# Reading a nanobody interface on a DUF5615 protein

A glutamate lies in a loop of the target, a DUF5615 domain-containing protein from Spirosoma, bringing a negative charge to a site otherwise rich in threonine, leucine and proline. The binder was a nanobody, numbered here sequentially along its chain, as is the target. Every structure and binding outcome below was predicted, and none was measured.

Target sequence: MNVLLDEQIDVRMKLALQEFSACTVQDKGWLGVKNGVLRERLNQEGFRFFITADKNIPFQQNLTLTNFTIILLDTPTLLWPHQQQFIPKLTTLLTLPPETLVKIVHISVEGLSRGKKIASLKILLEPEQILFL

Starting nanobody: QVQLQESGGGLVQPGGSLRLSCAASGSLLSALFTGWYRQDPGKGRELVALILSDGDVFYAGSVKGRFTISRDNAKNTVYLEMSSLKPEDTAVYYCNAILKLGIGNYEYFWGQGTQVTVSS

Each mutant was made from, and compared with, the best design so far, called the template. All mutations were in the nanobody.

## 1. F33Q, F58Y, G104R and Y108R

In CDR1, Phe33 rested on target Leu96 and Pro97, while Phe58 in CDR2 lay against target Val102 and Ile123. In CDR3, the Gly104 backbone hydrogen-bonded to target Glu19, and Tyr108 covered target Thr95 and Pro97, bonding to the threonine's backbone.

What these mutations did, basically, was reduce predicted binding sharply, and the template stayed. No reliable placement emerged. Trading two rings for flexible polar chains may have removed too much packing, but no single change could be blamed.

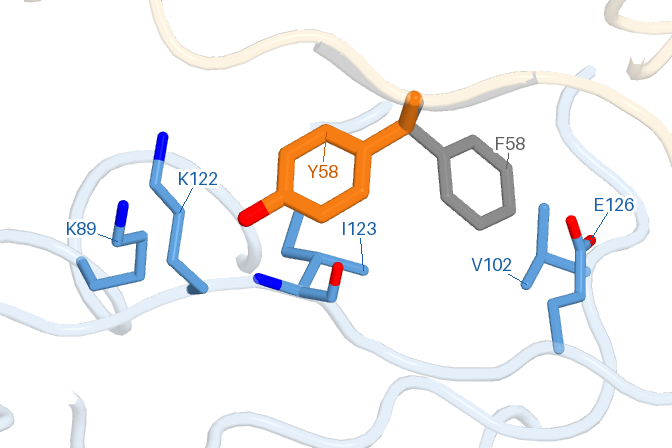
F58Y, overlaid on the earlier pose near target Lys89, Val102 and Ile123, with the old side chain gray, the new one orange and target residues blue. Dashes in these pictures mark polar contacts in a single prediction; the text goes by what most predictions agree on, which may be fewer bonds.

## 2. L32H, F58E and I103P

Leu32 in CDR1 touched target Thr95, Phe58 lay on target Val102 and Ile123, and Ile103 in CDR3 grazed target Glu19.

The model suggested that these mutations left affinity higher than before, and this mutant became the template. In a shifted pose, Glu58 formed a salt bridge with target Lys89 and touched target Leu133. His32 had no lasting contact, Pro103 still grazed Glu19, and binder Phe33 lost its packing. The framework's Arg45 gained backbone bonds to target Glu99 and Leu101. The new charge pair was a plausible contributor, though it was not tested alone.

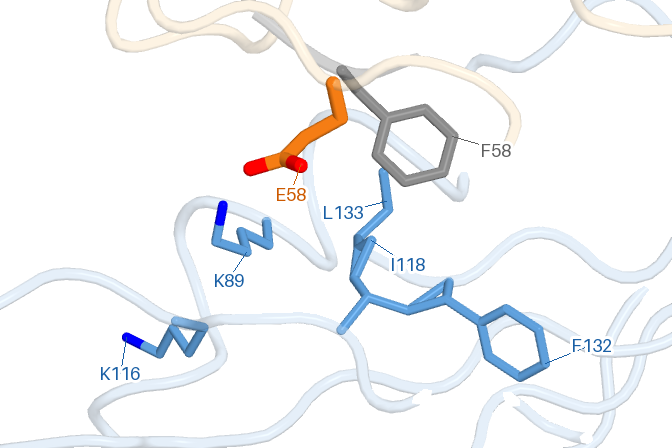
F58E near target Lys89, Phe132 and Leu133, with the old binder overlaid on the new pose.

## 3. L50I, I51V and Y108P

In CDR2, Leu50 brushed target Leu93, Leu96 and Leu131, and Ile51 brushed target Thr92. Tyr108 bonded to the target's Thr95 backbone and covered that residue, Pro97 and Pro98.

The prediction was that these mutations probably left the nanobody binding far less tightly, so the template was kept. None of the new residues held a contact. Proline lacks tyrosine's reach and hydroxyl and constrains the backbone, making Y108P the likeliest culprit.

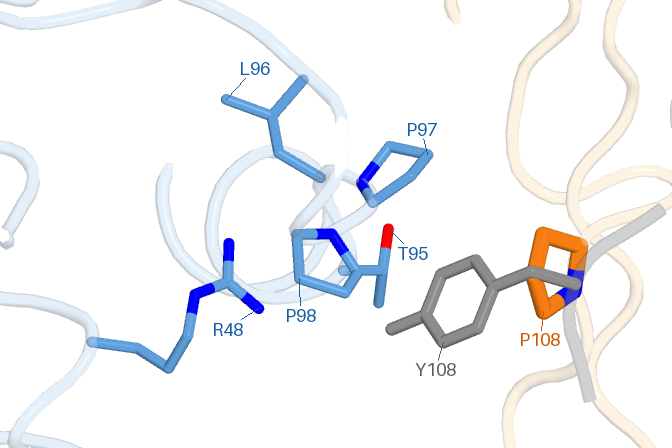
Y108P beside target Thr95, Leu96, Pro97 and Pro98.

## 4. F33I

Phe33, in CDR1, had no persistent contact with the target in this template.

With F33I, predicted binding improved, and the mutation was carried forward. Ile33 settled against target Thr92. The pose shifted, bringing binder Leu50 onto target Leu96, while binder Leu52 and Ser53 lost contacts. The gain belonged to this mutation alone, perhaps because a compact, branched side chain fitted against the target's helix better than a broad ring.

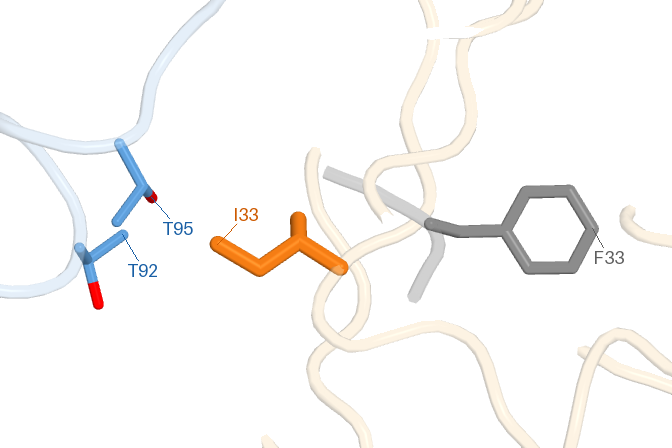
F33I near target Thr92 and Thr95.

## 5. E58D, G104L and Y108P

Glu58 was salt-bridged to target Lys89, and the Gly104 backbone bonded to target Glu19. Tyr108 held the target's Thr95 backbone and lay over its Pro97 and Pro98.

As for this combination, it was predicted to bind much more loosely, and the template stood. The nanobody had no dependable pose. Aspartate shortens the acid's reach, leucine restricts a backbone that glycine leaves flexible, and proline removes the aromatic ring. Any of these could have mattered.

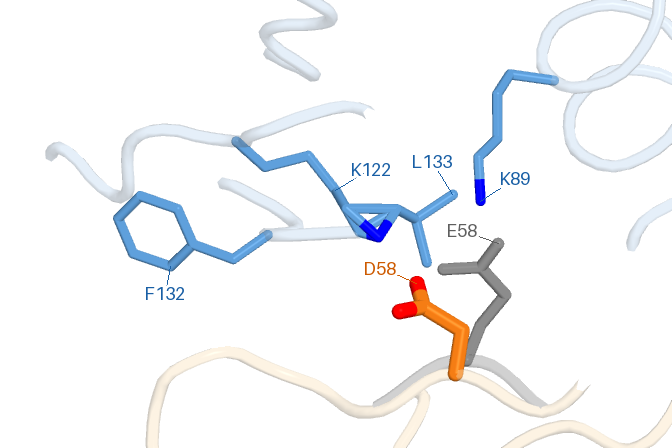
E58D near target Lys89, Phe132 and Leu133, with the mutant overlaid on the earlier pose.

## 6. E58F, I98V and K100R

Glu58 paired with target Lys89. In CDR3, Ile98 pressed on target Pro97, and Lys100 formed a salt bridge with target Glu19.

Of the two, template and mutant, the better predicted binder was the template, which was retained. Val98 and Arg100 preserved their predecessors' contacts, but the pose moved and Phe58 lay on target Ile123 and Leu125. This suggested that hydrophobic packing there did not make up for leaving Lys89.

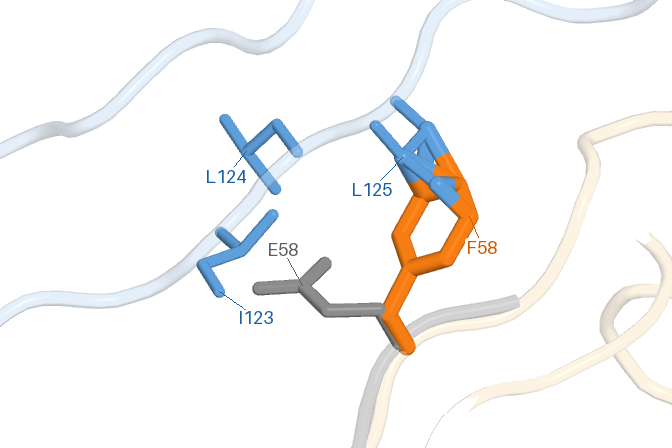
E58F near target Ile123, Leu124 and Leu125, with the old binder overlaid on the new pose.

## 7. L52H, K100E, Y106R and Y108W

Leu52 in CDR2 skimmed target Thr92. Lys100 and Tyr106 both engaged target Glu19, the tyrosine also touching target Phe20 and Thr95. Tyr108 lay along the target's Thr95 backbone, Pro97 and Pro98.

What this set did, basically, was cut predicted binding severely, and it was dropped. The pose changed, and no mutated position kept a stable contact. K100E put an acid where a base had faced Glu19, so repulsion probably compounded the loss of the tyrosines.

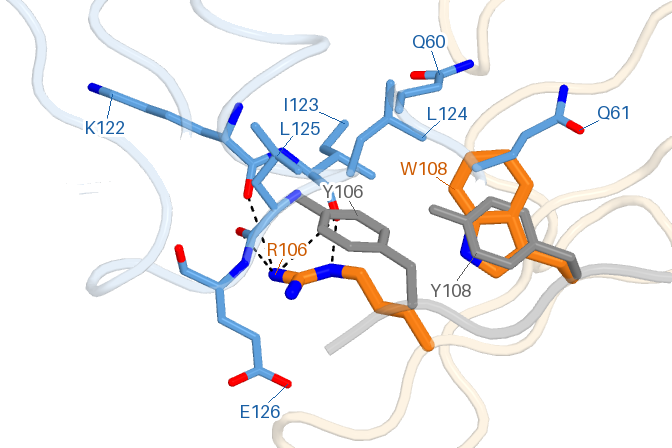
Y106R and Y108W with target Gln60, Gln61 and Lys122 through Glu126, the old binder overlaid on the new pose.

## 8. S53N

Ser53, in CDR2, made no regular contact with the target.

The model suggested that S53N left affinity about where it was, and the template was unchanged. Asn53 did not engage the target either, so exchanging small polar side chains here apparently mattered little.

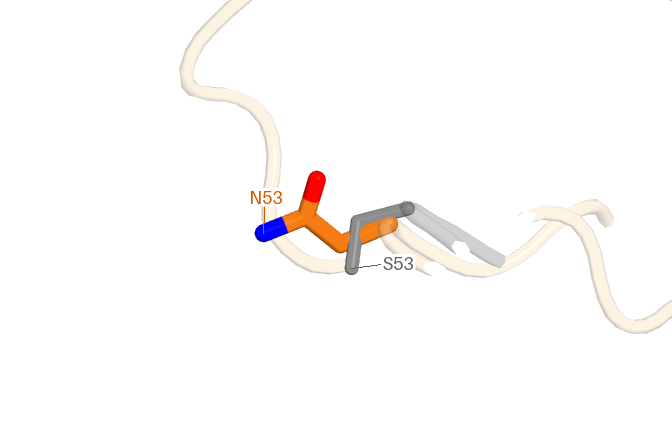
S53N, with no target residue near enough to draw.

## 9. K100R

Lys100 supplied the positive half of CDR3's salt bridge with target Glu19.

By prediction, K100R probably left the nanobody binding about as tightly, so the template kept its lysine. Arg100 made the same bridge, and binder His32 picked up a contact with target Thr95. Either long, positive side chain seemed to satisfy the glutamate.

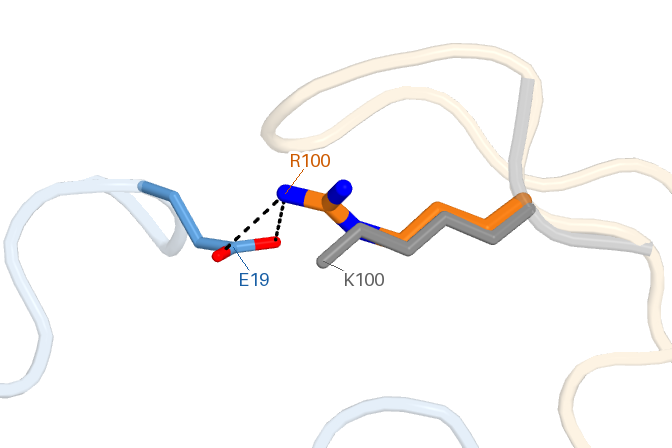
K100R beside target Glu19.

## 10. L52K, V57T, I98V and K100R

In CDR2, Leu52 only grazed target Thr92, and Val57 had no firm contact. Ile98 rested on target Pro97, and Lys100 paired with target Glu19.

With these mutations, computed binding improved, and all four entered the template. Lys52 both lay against Thr92 and hydrogen-bonded to it. Thr57 remained unengaged, Val98 touched only lightly, and Arg100 kept the bridge. Binder Tyr108 gained target Leu96 and binder Trp110 gained target Thr100, while binder Arg45 lost its backbone bonds.

Lysine's carbon stem and amino tip suit threonine's methyl and hydroxyl, so L52K was a plausible source of the gain, though not isolated. I98V and K100R had also appeared in mutant 6, strengthening the suspicion against E58F there.

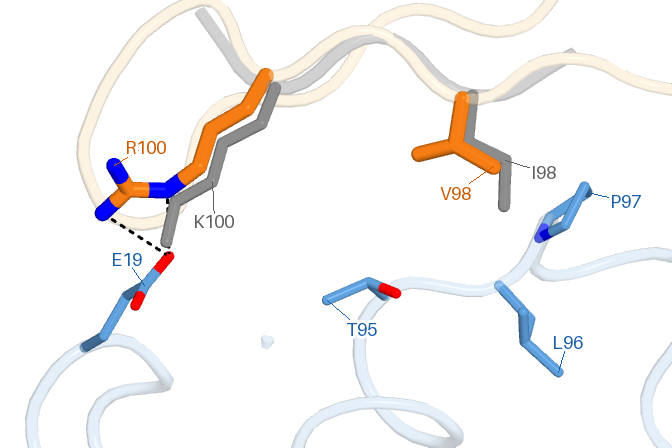
I98V and K100R near target Glu19, Thr95, Leu96 and Pro97.

## 11. Y108R

Tyr108 bonded to the target's Thr95 backbone and spanned its Leu96, Pro97 and Pro98.

As for Y108R, the mutant was predicted to bind more loosely, and tyrosine stayed. Arg108 reached all the same partners, so the contacts alone did not explain the loss. A rigid ring may fit these prolines better than a flexible, charged chain.

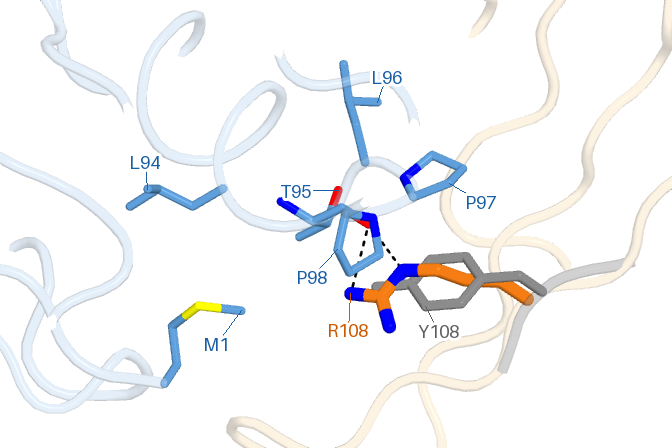
Y108R beside target Thr95, Leu96, Pro97 and Pro98.

## 12. L50F, N96F, R100P and P103L

Leu50 sat on target Leu96, and Asn96 in CDR3 brushed target Pro97. Arg100 was salt-bridged to target Glu19, with Pro103 resting against that glutamate.

Of the two, the template was by far the better predicted binder, and it remained. Phe50 packed against target Thr92 and Leu96, and Phe96 against target Leu96 and Pro97. However, Pro100 and Leu103 lost hold of Glu19, as did the binder's Gly104 backbone. Added hydrophobic contact apparently could not replace that polar network.

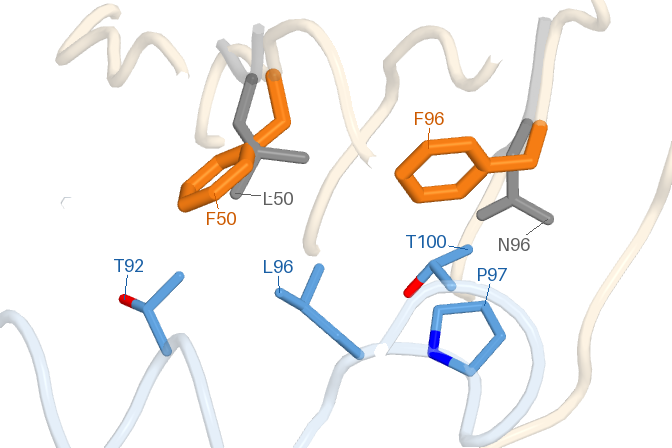
L50F and N96F near target Thr92, Leu96, Pro97 and Thr100.

## 13. Y59R, Y106A and Y108F

Tyr59 in CDR2 skimmed target Phe132 and Leu133. Tyr106 bonded to target Glu19 and touched target Thr95, while Tyr108 bonded to the Thr95 backbone and covered target Leu96 through Pro98.

What these mutations did, basically, was lower predicted binding, leaving the template in place. Arg59 remained marginal, Ala106 made no lasting contact, and Phe108 kept the packing without the hydrogen bond. Both CDR3 tyrosines probably contributed, although their effects could not be separated.

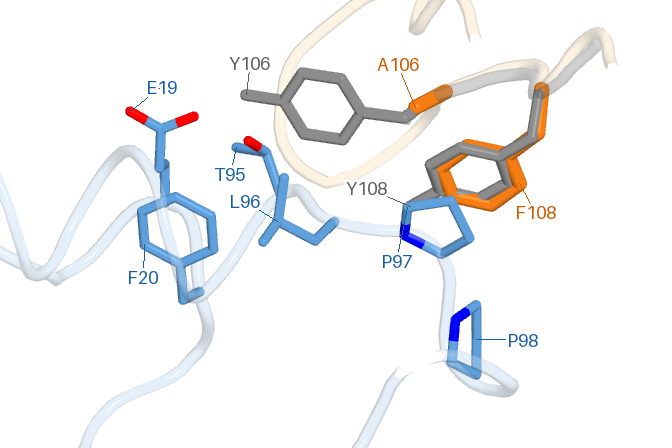
Y108F and Y106A near target Glu19, Phe20 and Thr95 through Pro98.

## 14. K52T, R100N, G104R and Y108M

Lys52 bonded to target Thr92, Arg100 and Gly104 held target Glu19, and Tyr108 lay along target Thr95 through Pro98.

The model suggested that these mutations left affinity far lower than before, and they were discarded. No trustworthy pose was found, perhaps because three separate points of attachment were disturbed together.

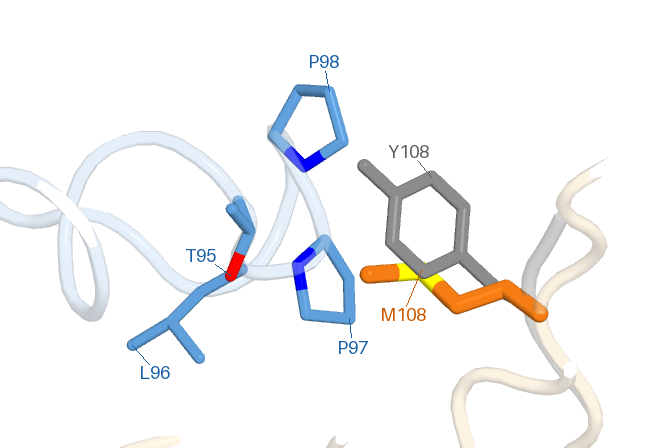
Y108M near target Thr95 through Pro98, with the mutant overlaid on the earlier pose.

## 15. K52P, E58D and N96D

Lys52 packed and bonded against target Thr92, Glu58 leaned on target Lys89, and Asn96 grazed target Pro97.

The modelled outcome was that these mutations probably left the nanobody binding much less tightly, so the template held. Pro52 touched Thr92 without a hydrogen bond, Asp58 met target Leu133 instead of Lys89, and Asp96 lay against Pro97. The pose shifted, and binder Gly61 lost its backbone bond to target Phe132. The shorter CDR2 side chains may have been unable to hold the earlier arrangement.

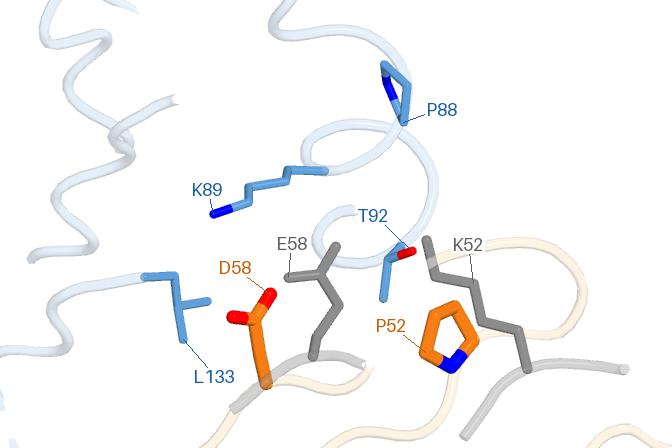
E58D and K52P near target Pro88, Lys89, Thr92 and Leu133.

## 16. I33F, R100L, P103F and Y106W

Ile33 touched target Thr92. Arg100, Pro103 and Tyr106 surrounded target Glu19, with the tyrosine also on target Thr95.

With these mutations, predicted binding weakened greatly, and the template was kept. Phe33 reached target Thr92 and Thr95, and Trp106 lay on target Phe20 and Thr95. But Leu100 made no stable contact, Phe103 only brushed Glu19, and the glutamate's bonds to binder positions 100, 104 and 106 vanished. Stripping this charge of its polar partners was the likely cost.

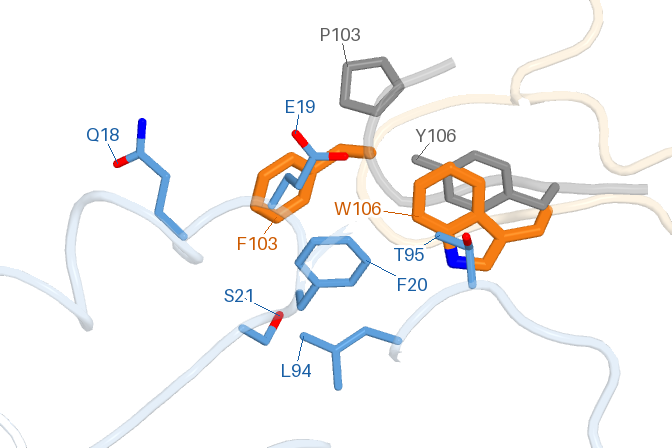
Y106W and P103F near target Glu19, Phe20 and Thr95.

## What the target wants from a binder

The best design was mutant 10, carrying L32H, F33I, L52K, V57T, F58E, I98V, K100R and I103P. Its interface was confidently modelled, and its predicted binding was far better than the starting nanobody's.

Final nanobody: QVQLQESGGGLVQPGGSLRLSCAASGSLLSAHITGWYRQDPGKGRELVALIKSDGDTEYAGSVKGRFTISRDNAKNTVYLEMSSLKPEDTAVYYCNAVLRLGPGNYEYFWGQGTQVTVSS

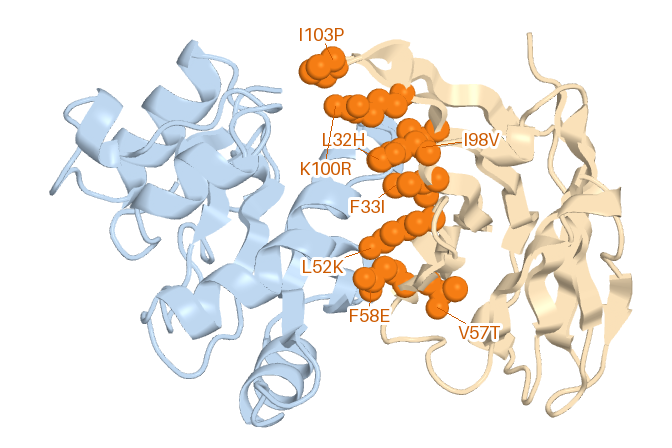
The final complex, with the target pale blue, the binder pale orange and side chains that differ from the start as orange spheres.

The predictions favored surrounding target Glu19 with polar partners from CDR3: lysine or arginine at 100, the glycine backbone at 104 and tyrosine at 106. Along target Thr95 through Pro98, they favored tyrosine at binder position 108, which offered both a ring and a hydrogen bond. Binder Leu50 and Trp110 added packing on target Leu96 and Pro97, respectively.

Against target Thr92, they favored isoleucine over phenylalanine at binder position 33. Lysine at 52 and glutamate at 58, reaching target Thr92 and Lys89, also belonged to improved designs, though neither was tested alone. The framework completed the interface, with Gly61 bonded to the backbone of target Phe132 and Lys64 paired with target Glu110.

The predictions argued against replacing Tyr108 or putting an uncharged or acidic residue at binder position 100. They also disfavored shortening the side chains at 52 and 58 and trading the bonds to Glu19 for hydrophobic bulk, although most of these warnings came from mutants with several changes at once.